Reading a nanobody interface on an acyl carrier protein

The surface this nanobody covers is a largely hydrophobic stretch of helix and the loop beside it, bordered by acidic side chains. It belongs to an acyl carrier protein from a candidate division KSB3 bacterium. Every structure and outcome here comes from computation, and no affinity has been measured.

Target sequence: MCCSRHREHAKASEAHETFSREGGGRSVADAALKTQLKEIISKATGGAIAADQIGDDVSLMDLGVDSMAALEVVMELESQFGVSITDMEAGKEAFSSINSLAAFVETNKA

Starting nanobody: QVQLVESGGGLVQAGGSLRLSCAASGSLFNVRAMGWYRQAPGKQRELVAAITGSGFILYADSVKGRFTLSRDNAKNTVYLQMNSLKPEDTAVYYCNVRLSRDYWGQGTQVTVSS

Folding the sequences together gives this model.
Amino acid sequence: MCCSRHREHAKASEAHETFSREGGGRSVADAALKTQLKEIISKATGGAIAADQIGDDVSLMDLGVDSMAALEVVMELESQFGVSITDMEAGKEAFSSINSLAAFVETNKA
Amino acid sequence: QVQLVESGGGLVQAGGSLRLSCAASGSLFNVRAMGWYRQAPGKQRELVAAITGSGFILYADSVKGRFTLSRDNAKNTVYLQMNSLKPEDTAVYYCNVRLSRDYWGQGTQVTVSS
């Protein structure tokens, strides 16, 4: 599915406030994003880590996501979500866990 | 229709330094990543360092702090500065450029003698 707007208009910004409220528990969209991220990570490892084995809070480095897999994930995040990691500090924080990666994607998606 | 020109390999004593370069030319639209992989005899090819189109740099744990990847965007060239070389760094080093597909250099031998 192609976005008709490129994300250089990154601050479509005030409209997003209506979707960031925490209403009545976790949304299905949050769970769907985490499922997508787990599948991306699993594929990036060549299936060495099964998507259903990836806990939301577990360190991705402790699971064995190495730099080769991390590169594949970064490239796929850009392709699927328009999200770019531009420095090492942001990358380290984002790759802490599925939870941190999902938060990073939600905050930075174009 | 992408050409890669690698240079900078060779023989060096442990503790020494080498600098690899890889210049890409041709139809270079939407370069997704550029970098270096290596393969020692009897081992699988492994990532050494790569830089994404957005500028994010990844290193293998075994080379962090010793190797530095840099990019000259105007020339589509990446450089790998390899310091404090160890015998286990001995391998054929391959330049990689990722567009819609992967392009690979011919490989350059790096040999680190103890």
């Amino acid at each position: 599915m192609c976005c008709s707007r490129h994300r250089e208009h990154a601050k479509a910004s005030e409209a997003h406030e209506t979707f960031s409220r925490e209403g009545g528990g976790r949304s299905v969209a949050d769970a769907a994003l985490k499922t997508q991220l787990k599948e991306i990570i699993s594929k990036a490892t060549g299936g060495a880590i099964a998507a259903d084995q990836i806990g939301d809070d577990v360190s991705l480095m402790d699971l064995g996501v190495d730099s080769m897999a991390a590169l594949e994930v970064v490239m796929e995040l850009e392709s699927q979500f328009g999200v770019s990691i531009t420095d090492m500090e942001a990358g380290k924080e984002a790759f802490s866990s599925i939870n941190s990666l999902a938060a990073f994607v939600e905050t930075n998606k174009a | 229709q992408v050409q890669l020109v690698e240079s900078g390999g060779g023989l060096v004593q442990a503790g020494g330094s080498l600098r690899l370069s890889c210049a890409a030319s041709g139809s270079l639209f939407n370069v997704r990543a550029m970098g270096w992989y290596r393969q020692a005899p009897g081992k699988q090819r492994e990532l050494v360092a790569a830089i994404t189109g957005s500028g994010f740099i990844l290193y293998a744990d075994s080379v962090k702090g010793r190797f530095t990847l840099s990019r000259d965007n105007a020339k589509n060239t990446v450089y790998l500065q390899m310091n404090s070389l160890k015998p286990e760094d001995t391998a054929v080093y391959y330049c990689n450029v990722r567009l819609s597909r992967d392009y690979w250099g011919q490989g350059t031998q790096v040999t680190v003698s103890s």

Residues are numbered sequentially along each chain, without an antibody numbering scheme. At the start, binder L47, A50 and L58 gather around target L71, binder R32 and R98 meet target M75, and binder F56 lies between helix and loop. All mutations are in the binder. Each step is compared with the parent sequence, the best design so far, which changes only where stated.

Step 1. I57 in CDR2 only grazes target M88. What does I57R do?

Prediction: Binding is essentially unchanged. Arginine grazes M88 too, suggesting a peripheral position. Elsewhere, binder R32 gains a salt bridge to target E76, binder A33 and Y37 meet target M75 and M68 respectively, and binder L58 leaves target A70, with no net benefit.

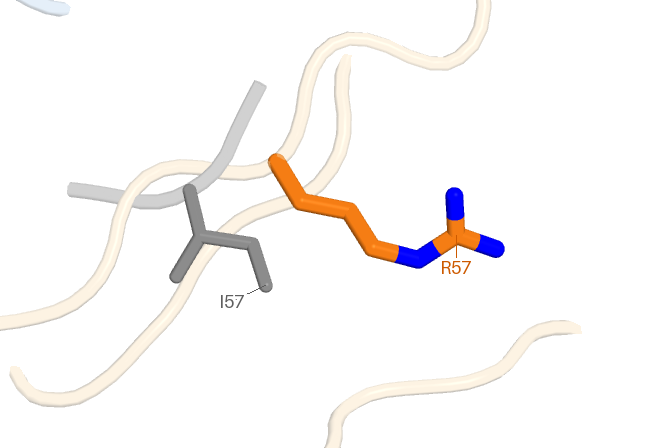
I57R, with no target residue near enough to draw; close-ups show old side chains in gray, new ones in orange and target residues in blue. Here and below, any dashes link polar atoms that lie close in one sampled model; only those that persist from model to model count as bonds in the text.

Step 2. R32 in CDR1 rests against target M75 and hydrogen-bonds to its backbone, while Y59 in CDR2 contacts target M88. How does R32I+Y59I fare?

Prediction: The pair is predicted to be damaging, and the binder cannot be placed reliably. Isoleucine can reproduce neither arginine's side-chain hydrogen bond nor tyrosine's broad ring, so either loss could matter.

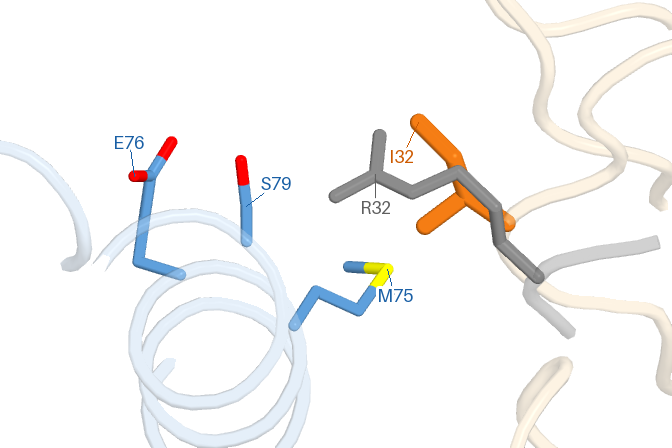
R32I with target M75, E76 and S79.

Step 3. A33 in CDR1 brushes target M75. What follows from A33D?

Prediction: Predicted binding is reduced, with no dependable model of the complex. A carboxylate is probably unwelcome beside a methionine on an already acidic surface.

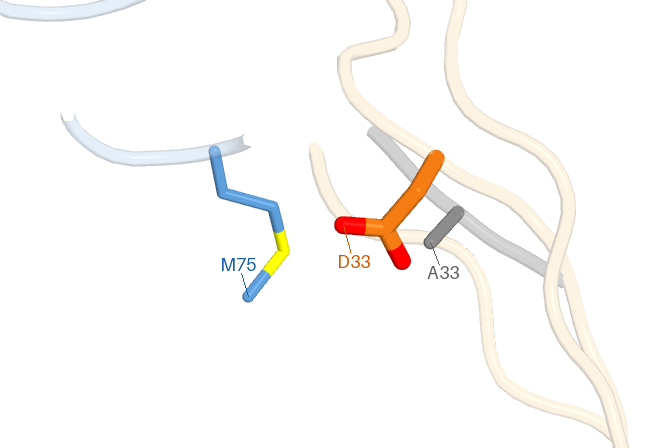
A33D beside target M75.

Step 4. F56 in CDR2 lies against target V74, I85, D87 and G91, whereas L99 in CDR3 has no consistent contact. What is the effect of F56Y+L99Q?

Prediction: The pair is predicted to stabilize the complex and gives the new parent sequence. Y56 keeps the same neighbors, Q99 stays clear of the target, and binder S54 gains a hydrogen bond to target E78. Tyrosine may suit a partly polar site by adding a hydroxyl to the ring, but Q99 could also contribute.

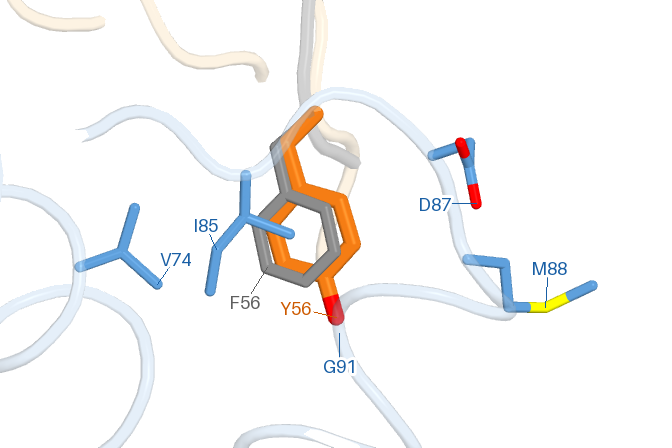
F56Y with target V74, I85, D87, M88 and G91.

Step 5. R98 in CDR3 forms a salt bridge with target E72 and leans on target M75. What happens with R98H?

Prediction: Histidine is predicted to be tolerated, though it is not carried forward. It keeps the M75 contact and gives up the salt bridge, which therefore seems dispensable.

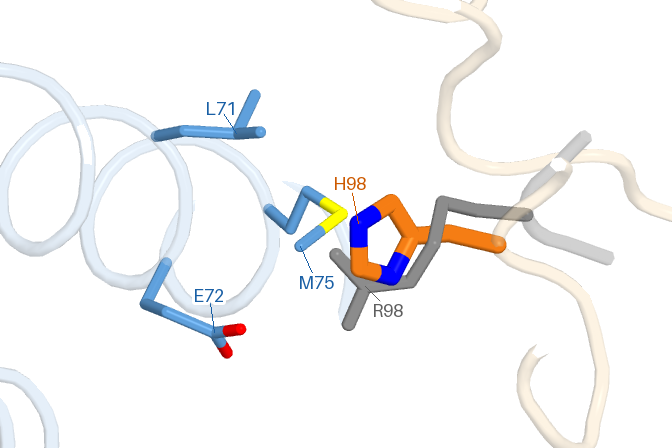
R98H with target L71, E72 and M75.

Step 6. F29 in CDR1 has no regular partner, L58 in CDR2 covers target A70 and L71, and R98 still meets target E72 and M75. What comes of F29S+L58I+R98I?

Prediction: Predicted binding is improved, and this becomes the parent sequence. I58 adds target S67 to its contacts, I98 retains M75 without the salt bridge, and S29 remains out of contact. The isoleucines may fit the hydrophobic helix face better, although no mutation can be credited individually.

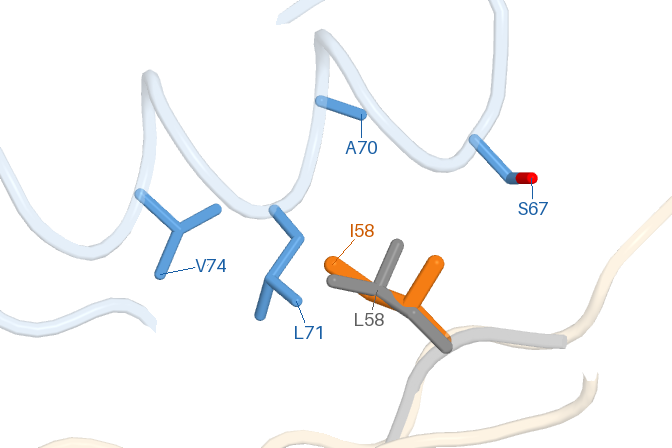
L58I with target S67, A70, L71 and V74.

Step 7. R32 now contacts target M75 and pairs with target E76, S54 in CDR2 hydrogen-bonds to the backbone of target I85, and I58 spans target S67, A70 and L71. How does R32W+S54Y+I58W compare?

Prediction: The combination is predicted to destabilize the complex severely, leaving no credible binding arrangement. The large rings may crowd the interface, and tryptophan cannot form the salt bridge.

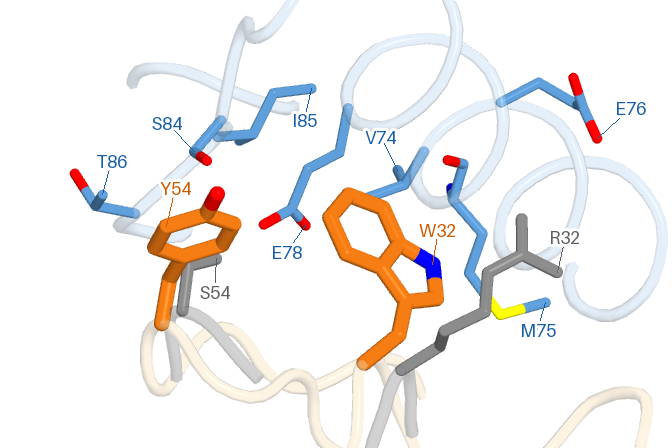
R32W and S54Y laid onto the earlier design's pose, near target M75, E76, E78 and I85.

Step 8. Y56 sits against target V74, I85, D87 and G91, while I57 has no lasting contact. What does Y56M+I57L do?

Prediction: Predicted binding is reduced. L57 reaches target M88, but M56 loses D87 and binder I58 loses target A70. A flexible methionine may fill the site less well than a flat ring, though its effect is not separated from that of L57.

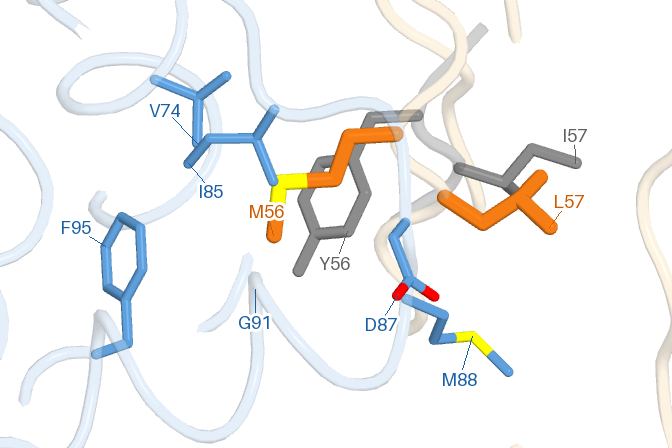
Y56M and I57L with target V74, I85, D87, M88 and G91.

Step 9. I58 contacts target S67, A70 and L71, and Y59 now just skims S67. What is expected of I58M+Y59N?

Prediction: These mutations are predicted to be damaging. M58 loses S67, although N59 makes a backbone hydrogen bond to it and binder Y56 picks up target M88. Those gains may not make up for losing isoleucine's compact shape or the tyrosine ring.

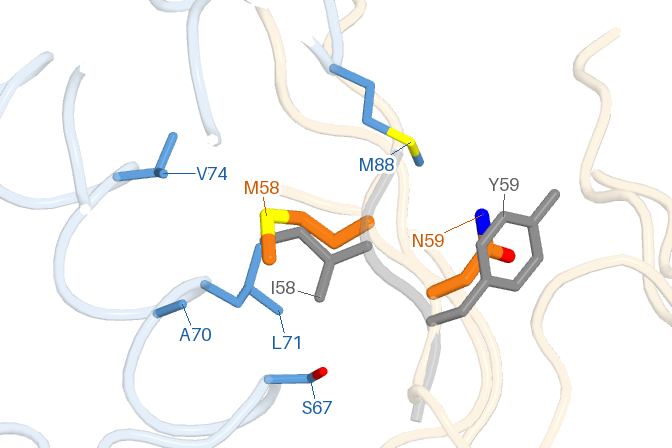
I58M and Y59N with target S67, A70, L71, V74 and M88.

Step 10. The ring of Y56 meets target V74, I85, D87 and G91. How does Y56E fare?

Prediction: Predicted binding is greatly reduced, and no reliable pose emerges. Glutamate probably both removes hydrophobic packing and brings a negative charge close to D87.

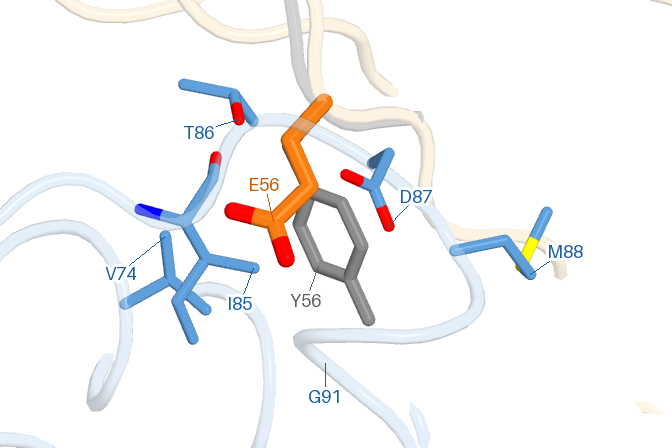
Y56E laid onto the earlier design's pose, with target V74, I85, D87 and G91.

Step 11. I58 nestles against target S67, A70 and L71. What results from I58F?

Prediction: Phenylalanine is predicted to destabilize the complex. It trades S67 for target V74, while binder Y56 gains target M88. Both side chains are hydrophobic, so size and shape are the likely difference.

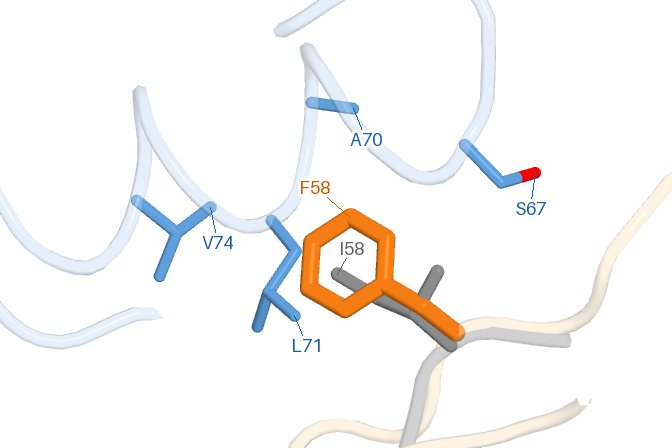
I58F with target S67, A70, L71 and V74.

Step 12. With I58 on target S67, A70 and L71, and Y59 at the fringe of S67, what does I58N+Y59K do?

Prediction: The pair is predicted to be highly damaging, and the binder's position becomes uncertain. A polar amide is a poor partner for A70 and L71, which offers one explanation, but lysine may share the blame.

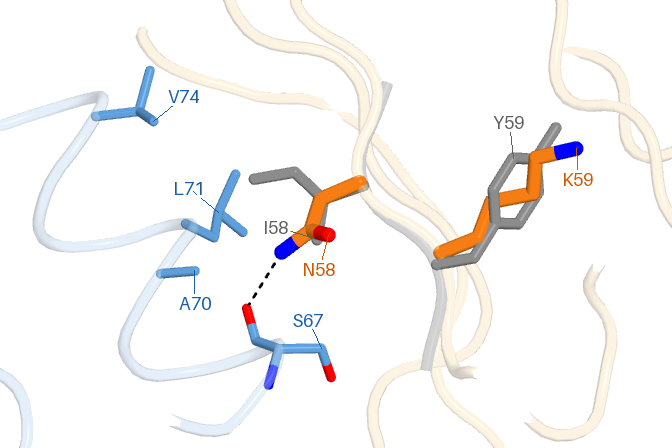
I58N and Y59K with target S67, A70, L71 and V74.

Step 13. G53 in CDR2 makes no sustained contact, and S54 hydrogen-bonds to the backbone of target I85. What is the outcome of G53S+S54A?

Prediction: The change is predicted to be advantageous and becomes the parent sequence. S53 hydrogen-bonds to target E78, while A54 gives up the backbone bond and lightly touches target S84, I85 and T86. A hydroxyl may be better placed at 53, facing the carboxylate, though the two mutations are not tested separately.

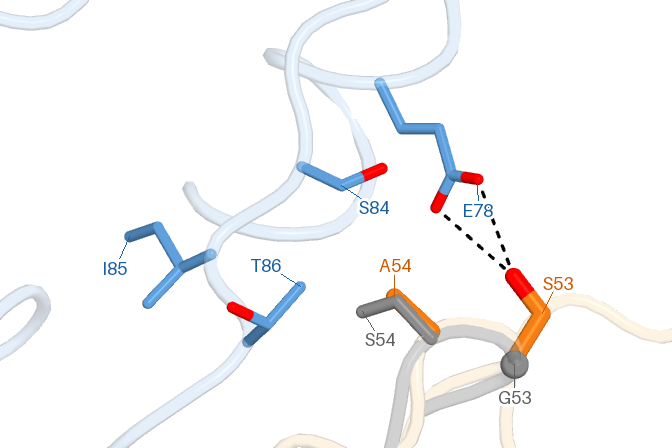
G53S and S54A with target E78, S84, I85 and T86.

Step 14. I98 rests on target M75. What happens with I98L?

Prediction: Predicted binding is sharply reduced, with no trustworthy pose. The contacts do not explain this, since arginine and histidine both reach M75 in earlier designs. Even a swap between isomers can have a large predicted effect.

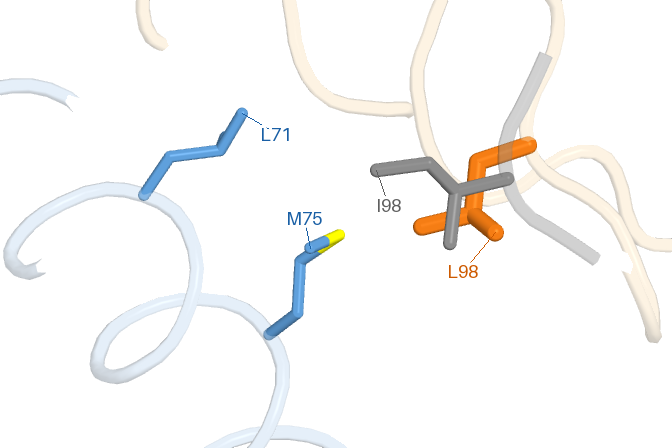
I98L with target L71 and M75.

Step 15. A33 lies at the edge of target L71 and M75, and I98 contacts M75. How does A33E+I98L compare?

Prediction: The pair is predicted to destabilize the complex strongly, again without a convincing arrangement. I98L does this alone, so the cost of glutamate cannot be judged, beyond its offering no rescue.

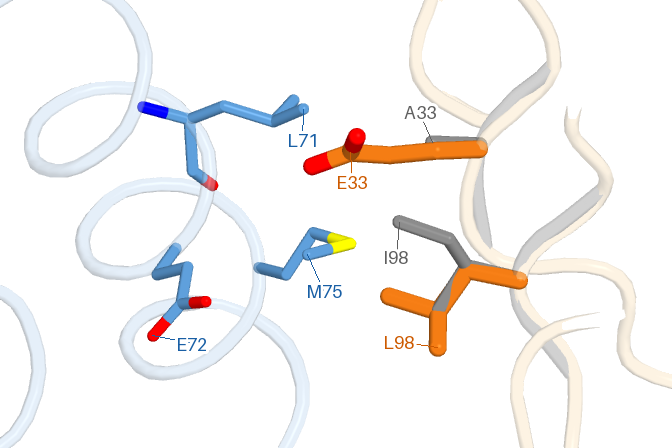
A33E and I98L laid onto the earlier design's pose, with target L71, E72 and M75.

Step 16. D102 in CDR3 has no persistent contact with the target. What does D102S do?

Prediction: Predicted binding is improved, and the variant takes over as the parent sequence. S102 has no steady partner either, so contacts give no explanation. Less negative charge near an acidic target, or a change in CDR3 shape, might help.

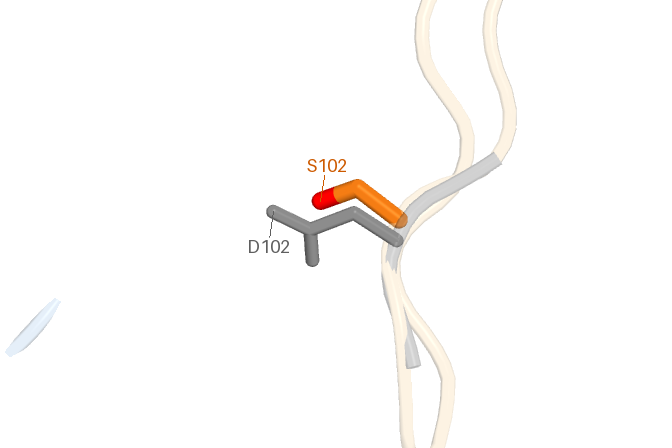
D102S, with no target residue near enough to draw.

Step 17. Y56 still adjoins target V74, I85, D87 and G91. What follows from Y56D?

Prediction: Aspartate is predicted to be very damaging, and the complex cannot be modelled with confidence. As with glutamate, lost packing and repulsion from D87 are plausible causes.

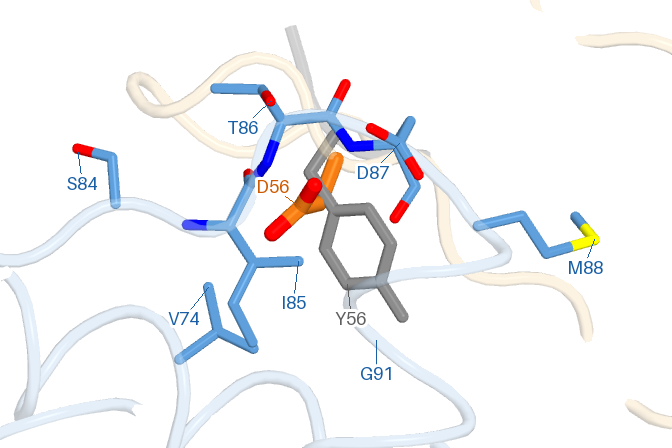
Y56D laid onto the earlier design's pose, with target V74, I85, D87 and G91.

Step 18. S53 hydrogen-bonds to target E78, and Y56 contacts target V74, I85, D87 and G91. What is the effect of S53G+Y56F?

Prediction: Restoring these starting residues is predicted to destabilize the complex. G53 loses the bond to E78, and F56 no longer reaches G91. Either missing hydroxyl, or both, could be responsible.

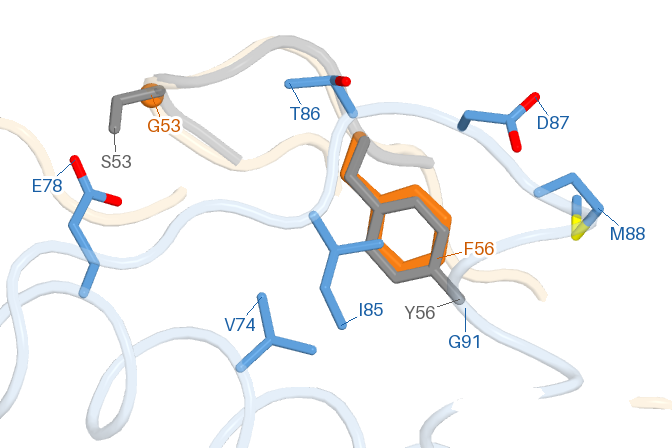
S53G and Y56F with target V74, E78, I85, D87 and G91.

The best design overall comes from step 16 and carries F29S+G53S+S54A+F56Y+L58I+R98I+L99Q+D102S. Its predicted binding is greatly improved over the start, and its modelled interface is moderately confident.

Final nanobody: QVQLVESGGGLVQAGGSLRLSCAASGSLSNVRAMGWYRQAPGKQRELVAAITSAGYIIYADSVKGRFTLSRDNAKNTVYLQMNSLKPEDTAVYYCNVIQSRSYWGQGTQVTVSS

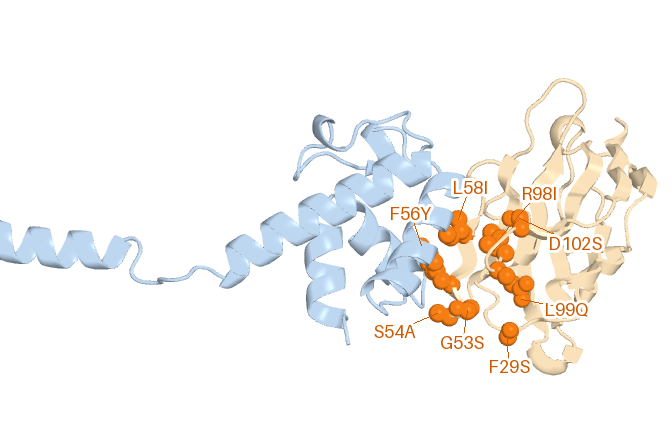
The final complex, with the target in pale blue, the binder in pale orange and side chains that differ from the start as orange spheres.

On this target, the predictions favor well-fitted hydrophobic cover for the helix. Binder framework residues Y37 and L47 meet target M68, binder A50 and I58 meet target L71, and binder I98 meets target M75. Between helix and loop they favor an aromatic ring at binder position 56, tyrosine in the best design. At the rim, binder S53 offers a hydroxyl to target E78, and binder R32 a positive charge to target E76.

The predictions disfavor acidic residues at binder positions 33 and 56, phenylalanine at 58 and leucine at 98. Other replacements for I58, and those for R32, also fare poorly, but only in combinations. They favor serine over aspartate at binder position 102, even without a direct contact.